Q: The target is a GNAT family N-acetyltransferase: MDPRIVIHPPSPDDPHGGRRVHYDSAILGLARGESDLREFLRRAGFPGWEDADLEDPGLFRWEGGGPETWSE

The starting nanobody is: QVQLQESGGGLVQPGGSLRLSCAASGSGFDILNMGWYRQAPGKQREQVATIYLVGRIIYADSVKGRFTISRDNAKNTVYLQMNSLKPEDTAVYYCNALWVNPGLGYKESWGQGTQVTVSS

Modelled complex:
Amino acid sequence: MDPRIVIHPPSPDDPHGGRRVHYDSAILGLARGESDLREFLRRAGFPGWEDADLEDPGLFRWEGGGPETWSE
Amino acid sequence: QVQLQESGGGLVQPGGSLRLSCAASGSGFDILNMGWYRQAPGKQREQVATIYLVGRIIYADSVKGRFTISRDNAKNTVYLQMNSLKPEDTAVYYCNALWVNPGLGYKESWGQGTQVTVSS
């Protein structure tokens, strides 16, 4: 089963950098760091957002780089 | 922009029931959560019930077991079924939505409010 949360690679088309985050077809926001990603999870209602393992491949799909990189 | 329209308020006797509706209108947005807040005169606005994008639901302790929030995604509408109403439930009920615009910013919308009065 593919993870439903996708973190896209940073794009030069996004002003001020950051990575687009989706839950299925819904955009959650443009994250510029781990704290933004966790806030997006909170707003969308994910239980355990504070402590989620951001590198768990069952929960998150990271495209173009892991959680150490947030800008080009 | 997301606009919210509440309906279903009114006057009801203690022990009675009401069903509130809140329809979201607009295009080009994704709703992260929607819910209901209430405010009685002279009191702070308080959360009543929230339903989140992923389906999580949170109720205020004072309404648990009596109120039920539900969602019709095809209509972008949430409902609040209010049973076993008490005079303490008397308030203006406001719909609230947190949503994302095409520019990737989040925004908050509030409805105009609908009065619920529980009185003998």
């Amino acid at each position: 089963m593919d993870p439903r949360i996708v973190i896209h690679p940073p794009s030069p088309d996004d002003p001020h950098g950051g990575r687009r985050v989706h839950y299925d077809s819904a955009i959650l926001g443009l994250a510029r760091g781990e704290s933004d990603l966790r806030e997006f999870l909170r707003r969308a209602g994910f239980p355990g957002w504070e402590d989620a393992d951001l590198e768990d491949p069952g929960l998150f799909r990271w495209e173009g780089g892991g959680p150490e990189t947030w800008s080009e | 922009q997301v606009q919210l329209q509440e309906s279903g308020g009114g006057l009801v006797q203690p022990g009675g029931s009401l069903r509130l509706s809140c329809a979201a209108s607009g295009s080009g947005f994704d709703i992260l959560n929607m819910g209901w807040y209430r405010q009685a005169p002279g009191k702070q606005r308080e959360q009543v019930a929230t339903i989140y994008l992923v389906g999580r639901i949170i109720y205020a302790d004072s309404v648990k077991g009596r109120f039920t929030i539900s969602r019709d995604n095809a209509k972008n509408t949430v409902y609040l079924q209010m049973n076993s109403l008490k005079p303490e439930d008397t308030a203006v009920y406001y719909c609230n939505a947190l949503w994302v615009n095409p520019g990737l910013g989040y925004k908050e919308s509030w409805g105009q409010g609908t009065q619920v009065t529980v009185s003998s």

A: All structures and binding effects here are computed, and none has been tested experimentally.

Q: Numbering sequentially along each chain, does the binder substitution p.Tyr52Phe do anything to binding?

A: Not really, it's predicted to be neutral, so Tyr52 stays. Without its hydroxyl, this CDR2 ring still rests on target Ala44 and Gly45 but leaves Arg43. Binder Tyr106 also trades its hydrogen bond to target Arg43 for one to the Leu28 backbone, plus contact with Phe40.

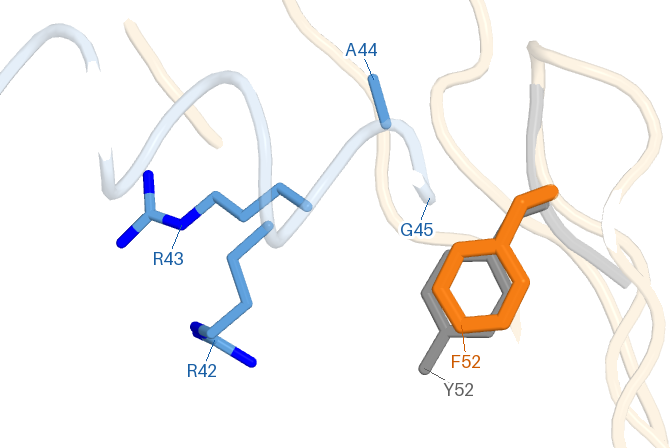
Binder p.Tyr52Phe is shown with the old side chain gray, the new one orange and target Arg42 through Gly45 blue. These views use one predicted model apiece and draw its polar contacts as dashes; only those that persist from model to model count as bonds in the text.

Q: I only want improvements. Does p.Asn33Asp with p.Arg56Lys qualify?

A: It doesn't; predicted binding falls sharply. Asn33 in CDR1 hydrogen-bonds to the target's Arg43 backbone, and Arg56 in CDR2 lies against target Gly45, but the variant has no reliable placement. Aspartate cannot donate a hydrogen bond as asparagine can, which may matter, though either substitution could be responsible.

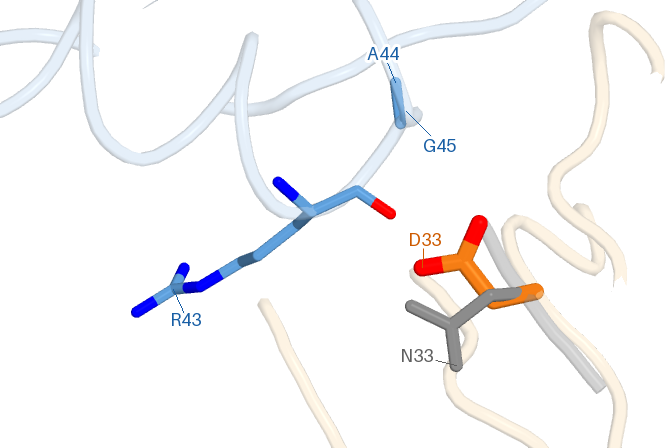
Binder p.Asn33Asp is overlaid on the earlier pose beside target Arg43, Ala44 and Gly45.

Q: Should p.Tyr52Arg be considered a gain-of-binding variant?

A: No, it loses much of its predicted binding. Tyrosine covers target Arg43 through Gly45, whereas arginine yields no dependable complex. Since phenylalanine is tolerated, this spot probably suits an aromatic ring, and a positive charge may be repelled by target Arg43.

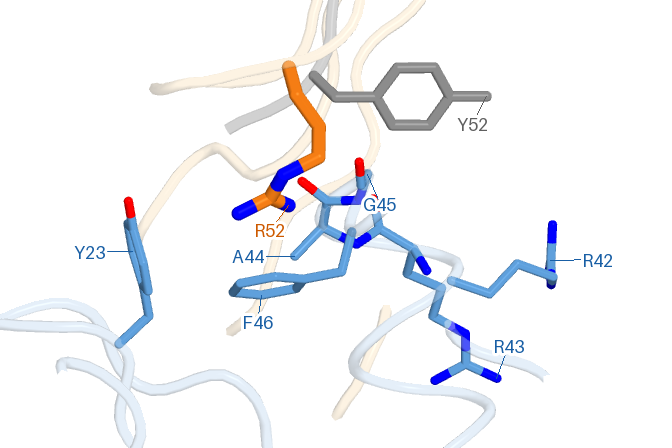
Binder p.Tyr52Arg is overlaid on the earlier pose near target Tyr23 and Arg42 through Phe46.

Q: Does p.Asn33Asp with p.Tyr106Gln change binding?

A: Yes, it's predicted to weaken it greatly, leaving the binder's position uncertain. Asn33 and the CDR3 residue Tyr106 both hydrogen-bond to target Arg43, so this step may disturb two holds on one residue.

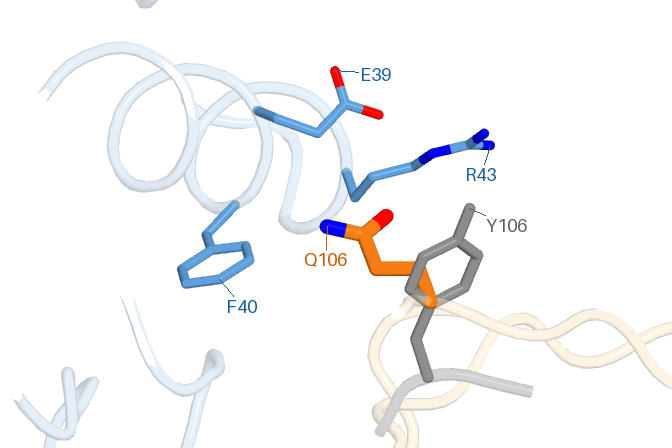
Binder p.Tyr106Gln appears with target Glu39, Phe40 and Arg43.

Q: Does p.Leu53Pro with p.Tyr106Gln make the cut?

A: It doesn't; computed binding drops steeply, and no convincing arrangement emerges. Binder Leu53 touches target Tyr23 and Ala44 and shares a backbone hydrogen bond with the latter. Proline lacks an amide hydrogen and could distort that pairing, but its effect can't be separated from replacing Tyr106.

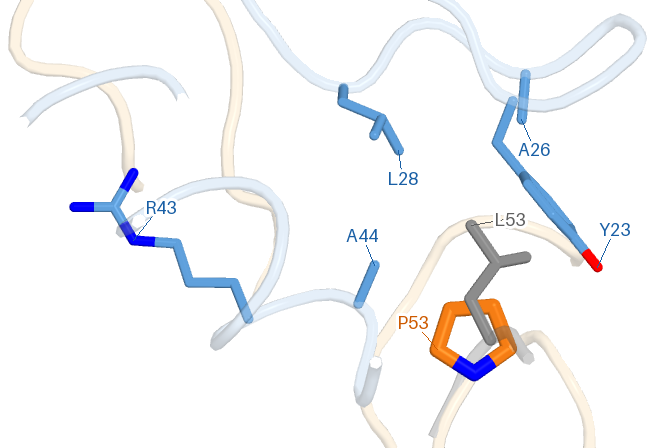
Binder p.Leu53Pro is overlaid on the earlier pose near target Tyr23, Leu28 and Ala44.

Q: Is p.Asp30Met a gain-of-binding variant?

A: No, it's predicted to lose binding. Methionine keeps this CDR1 position against target Ala26 but drops aspartate's hydrogen bond to the Ile27 backbone. Binder Val100 loses touch with that isoleucine too. A short polar side chain seems better suited to this target strand.

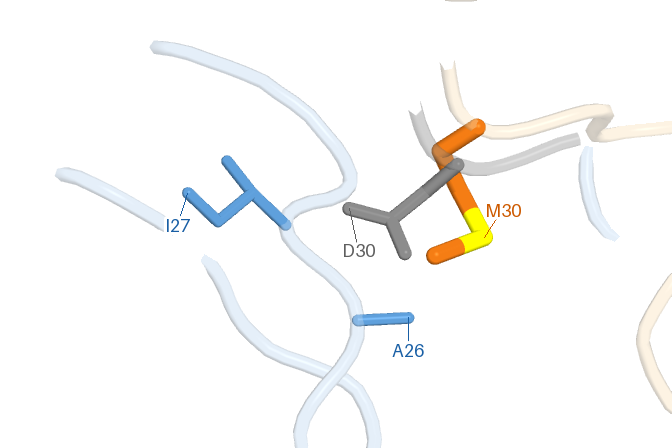
Binder p.Asp30Met appears with target Ala26 and Ile27.

Q: Do p.Asp30Ser and p.Val54Thr together affect binding?

A: Not really, the prediction is about level, and neither is kept. Serine preserves the bond to target Ile27, suggesting that position 30 needs no charge. In CDR2, threonine exchanges valine's packing on target Ala44 for extra hydrogen bonds to the Ala44 and Gly45 backbone. Binder Tyr106 switches partners as in the first step.

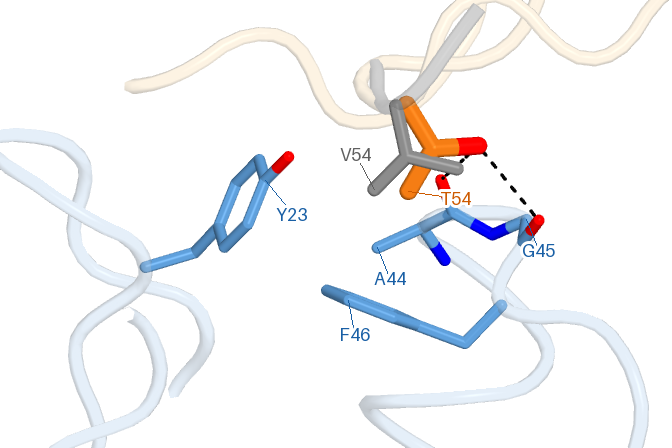
Binder p.Val54Thr appears with target Tyr23 and Ala44 through Phe46.

Q: Does p.Leu32Lys qualify as an improvement?

A: It doesn't; expected binding goes far down. Leu32 in CDR1 nestles against target Leu28 and Arg43, while the lysine variant can't be placed reliably. A positive charge probably sits poorly between a hydrophobic side chain and an arginine.

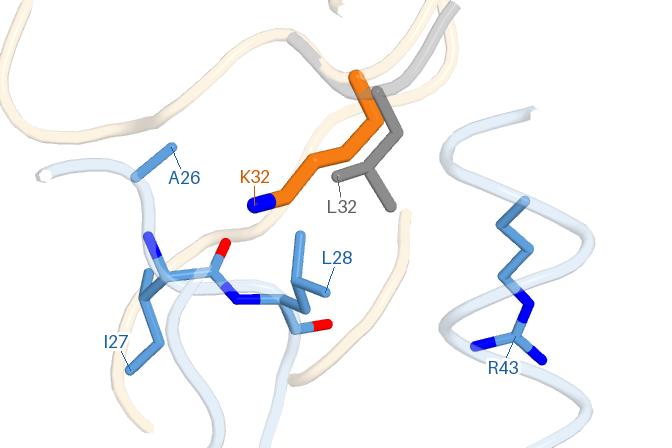
Binder p.Leu32Lys is overlaid on the earlier pose near target Ala26 through Leu28 and Arg43.

Q: Should p.Asp30Met with p.Arg56Asn count as a gain?

A: No, it loses predicted binding, so the working design is still the starting one. Binder positions 30 and 100 again let go of target Ile27, and the shorter Asn56 only grazes target Gly45. Methionine alone gives a similar decline, so it may explain this one.

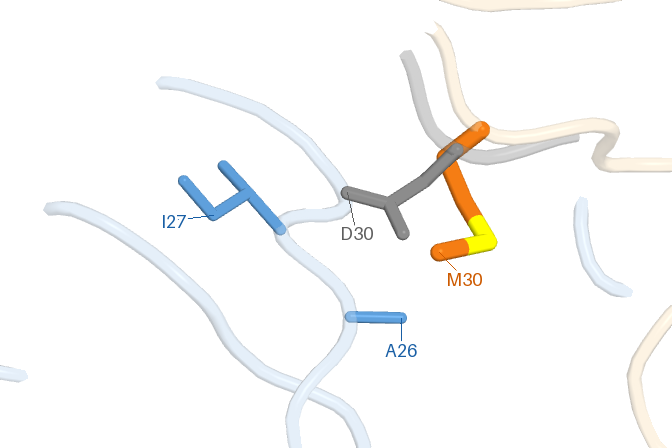
Binder p.Asp30Met is drawn beside target Ala26 and Ile27.

Q: Does p.Tyr106Asn do anything to binding?

A: Yes, it's predicted to strengthen it, and it enters the working design. Tyrosine packs against and hydrogen-bonds to target Arg43; asparagine instead bonds to the target's Leu28 backbone and touches Phe40. Tyrosine reaches those same partners in the neutral steps, so the smaller residue may simply fit them more comfortably.

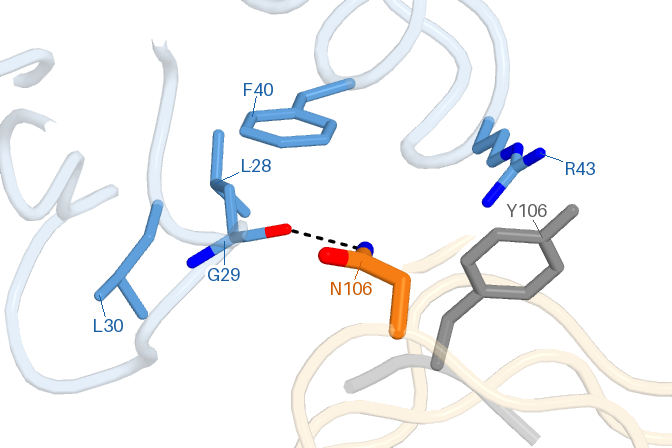
Binder p.Tyr106Asn appears with target Leu28, Phe40 and Arg43.

Q: Does p.Asp30Thr with p.Asn106His earn a place?

A: It does; modelled binding goes up, and both are carried forward. Threonine keeps the bond to the target's Ile27 backbone. Histidine retains asparagine's contacts with target Leu28 and Phe40 and adds a hydrogen bond to Arg43. Its two ring nitrogens plausibly let it bridge the site, though neither substitution is assessed alone.

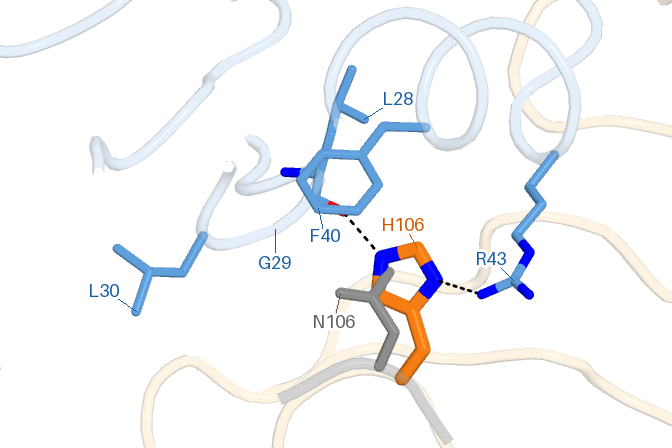
Binder p.Asn106His appears with target Leu28, Phe40 and Arg43.

Q: Is p.Asn33Gln with p.Val54Ala a gain-of-binding variant?

A: No, predicted binding is about the same, and the working design stands. Glutamine's amide preserves the bond to the target's Arg43 backbone. Alanine gives up packing on target Tyr23 and Ala44 but keeps the backbone pairing and touches Gly45 and Phe46, which may be enough.

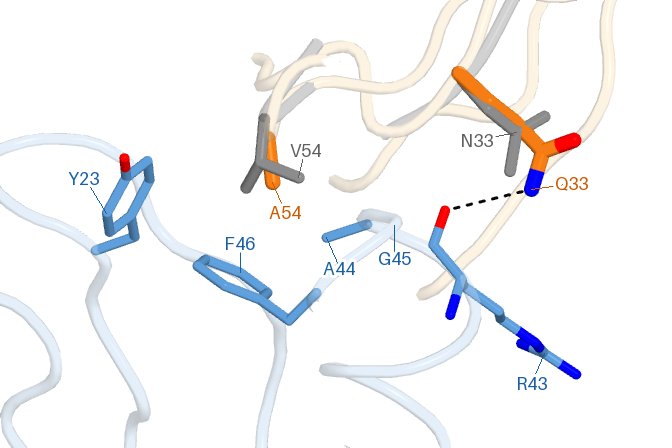
Binder p.Val54Ala and p.Asn33Gln appear with target Tyr23 and Arg43 through Phe46.

Q: Does p.Leu53Glu with p.Leu98Phe alter binding?

A: Yes, it weakens predicted binding severely, with no trustworthy complex. Glutamate brings charge to where leucine meets target Tyr23 and Ala44, while phenylalanine adds bulk where CDR3 meets target Arg43. Either could spoil the fit.

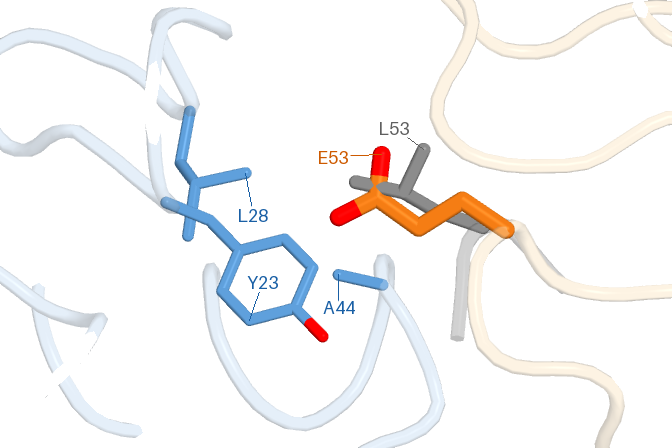
Binder p.Leu53Glu is overlaid on the earlier pose near target Tyr23, Leu28 and Ala44.

Q: Does p.Val54Met with p.Pro102Gly qualify?

A: It qualifies; computed binding rises, and both join the working design. The longer methionine keeps valine's contacts and also reaches target Ile5. In CDR3, glycine gives up proline's contact with target Ile27, while binder Leu104 settles against target Ile27 and Leu30. Greater hydrophobic reach, a more flexible loop or both could account for the gain.

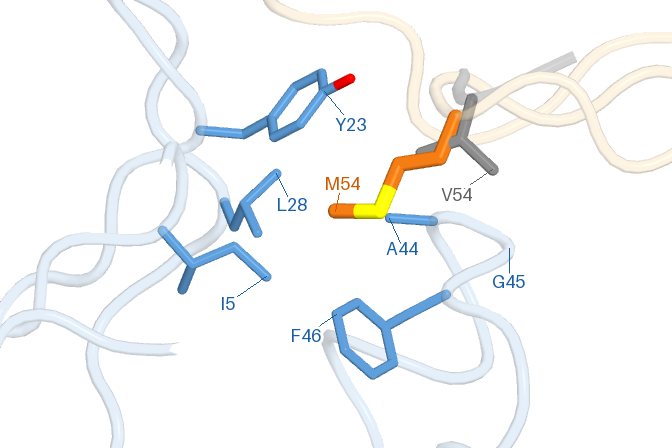
Binder p.Val54Met appears with target Ile5, Tyr23 and Ala44 through Phe46.

Q: Should p.Tyr52Asp with p.His106Gln be considered a gain?

A: No, the predicted loss is large, and the binding arrangement is unresolved. The step removes both the ring covering target Arg43 through Gly45 and the histidine linking target Leu28 to Arg43. Every variant with Gln106 fares badly, but each carries another suspect substitution.

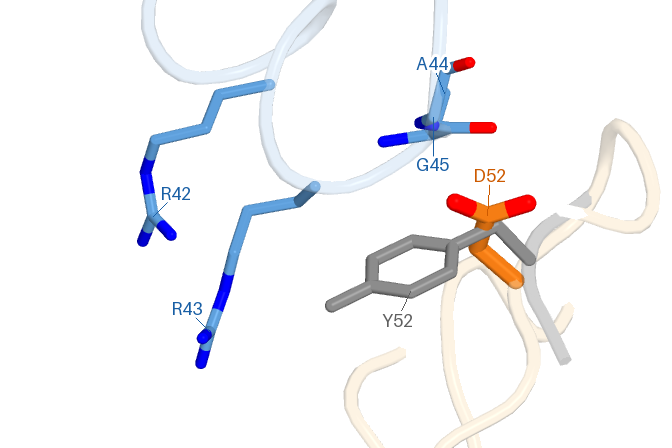
Binder p.Tyr52Asp appears with target Arg42 through Gly45.

Q: Does p.His106Tyr make any difference?

A: Yes, restoring tyrosine greatly weakens modelled binding. It leans on target Arg43 but loses both of histidine's hydrogen bonds and the Phe40 contact. Binder Val100 and Leu104 leave target Ile27, although binder Leu32 picks up target Ala44. The larger ring may displace CDR3.

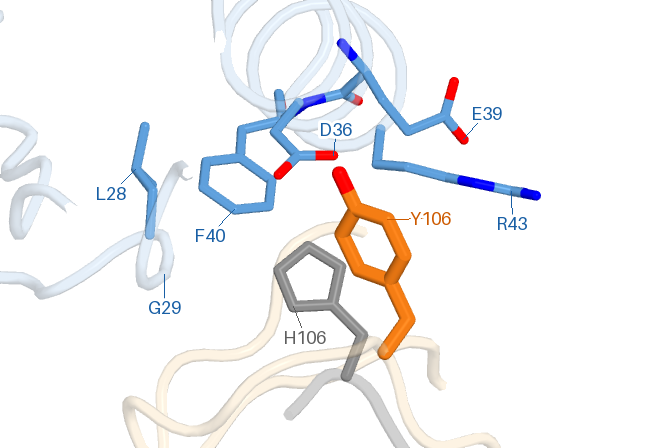
Binder p.His106Tyr appears with target Leu28, Phe40 and Arg43.

Q: Does p.Asn33Asp with p.Arg56Ser make the cut?

A: It doesn't; predicted binding falls a long way, and neither is kept. Asp33 loses the bond to the target's Arg43 backbone and scarcely meets that residue. Ser56 replaces packing on target Gly45 with a hydrogen bond to its backbone. All the Asp33 variants do poorly, suggesting that a donor matters there, though none isolates it.

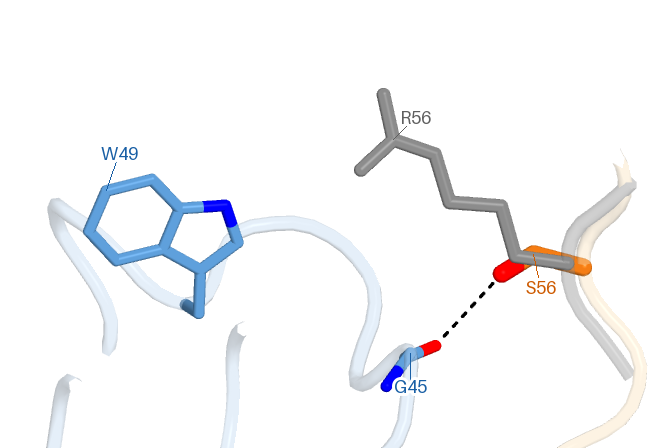
Binder p.Arg56Ser appears with target Gly45 and Trp49.

Q: Which design is best overall?

A: The one carrying p.Asp30Thr, p.Val54Met, p.Pro102Gly and p.Tyr106His, which is predicted to bind far better than the start: QVQLQESGGGLVQPGGSLRLSCAASGSGFTILNMGWYRQAPGKQREQVATIYLMGRIIYADSVKGRFTISRDNAKNTVYLQMNSLKPEDTAVYYCNALWVNGGLGHKESWGQGTQVTVSS

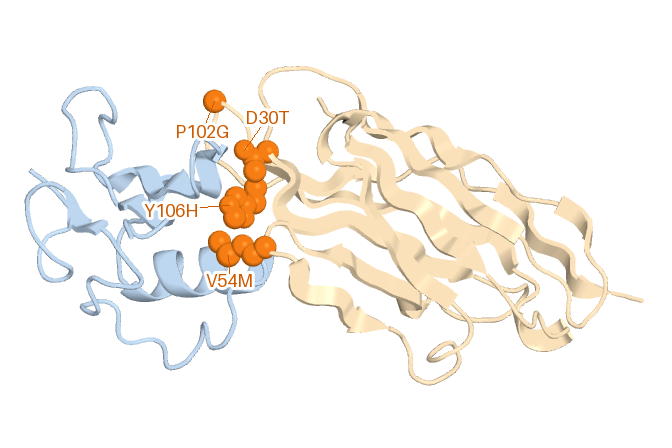
The final complex shows the target pale blue, the binder pale orange and the changed side chains as orange spheres.

Q: What does this target want from a binder?

A: The predictions favor gripping two patches: the helix end and loop from Phe40 to Phe46, and the strand from Ala26 to Leu30.

At the first, they favor surrounding target Arg43 with binder Leu32 and Leu98, an amide at 33 and an aromatic ring at 52. Binder Leu53 and position 54 pair with the target's Ala44 backbone. Position 54 tolerates several side chains, with methionine reaching furthest across the hydrophobic surface.

Along the strand, they favor a short hydrogen-bonding residue at binder position 30 and hydrophobic packing from Val100 and Leu104, possibly helped by Gly102. A compact polar residue at 106, histidine in the best design, joins the patches.

They argue against Met30, Lys32, Arg52 and Tyr106 in the binder. Asp33, Asp52, Pro53, Glu53, Phe98 and Gln106 also look risky, though that evidence comes only from paired substitutions.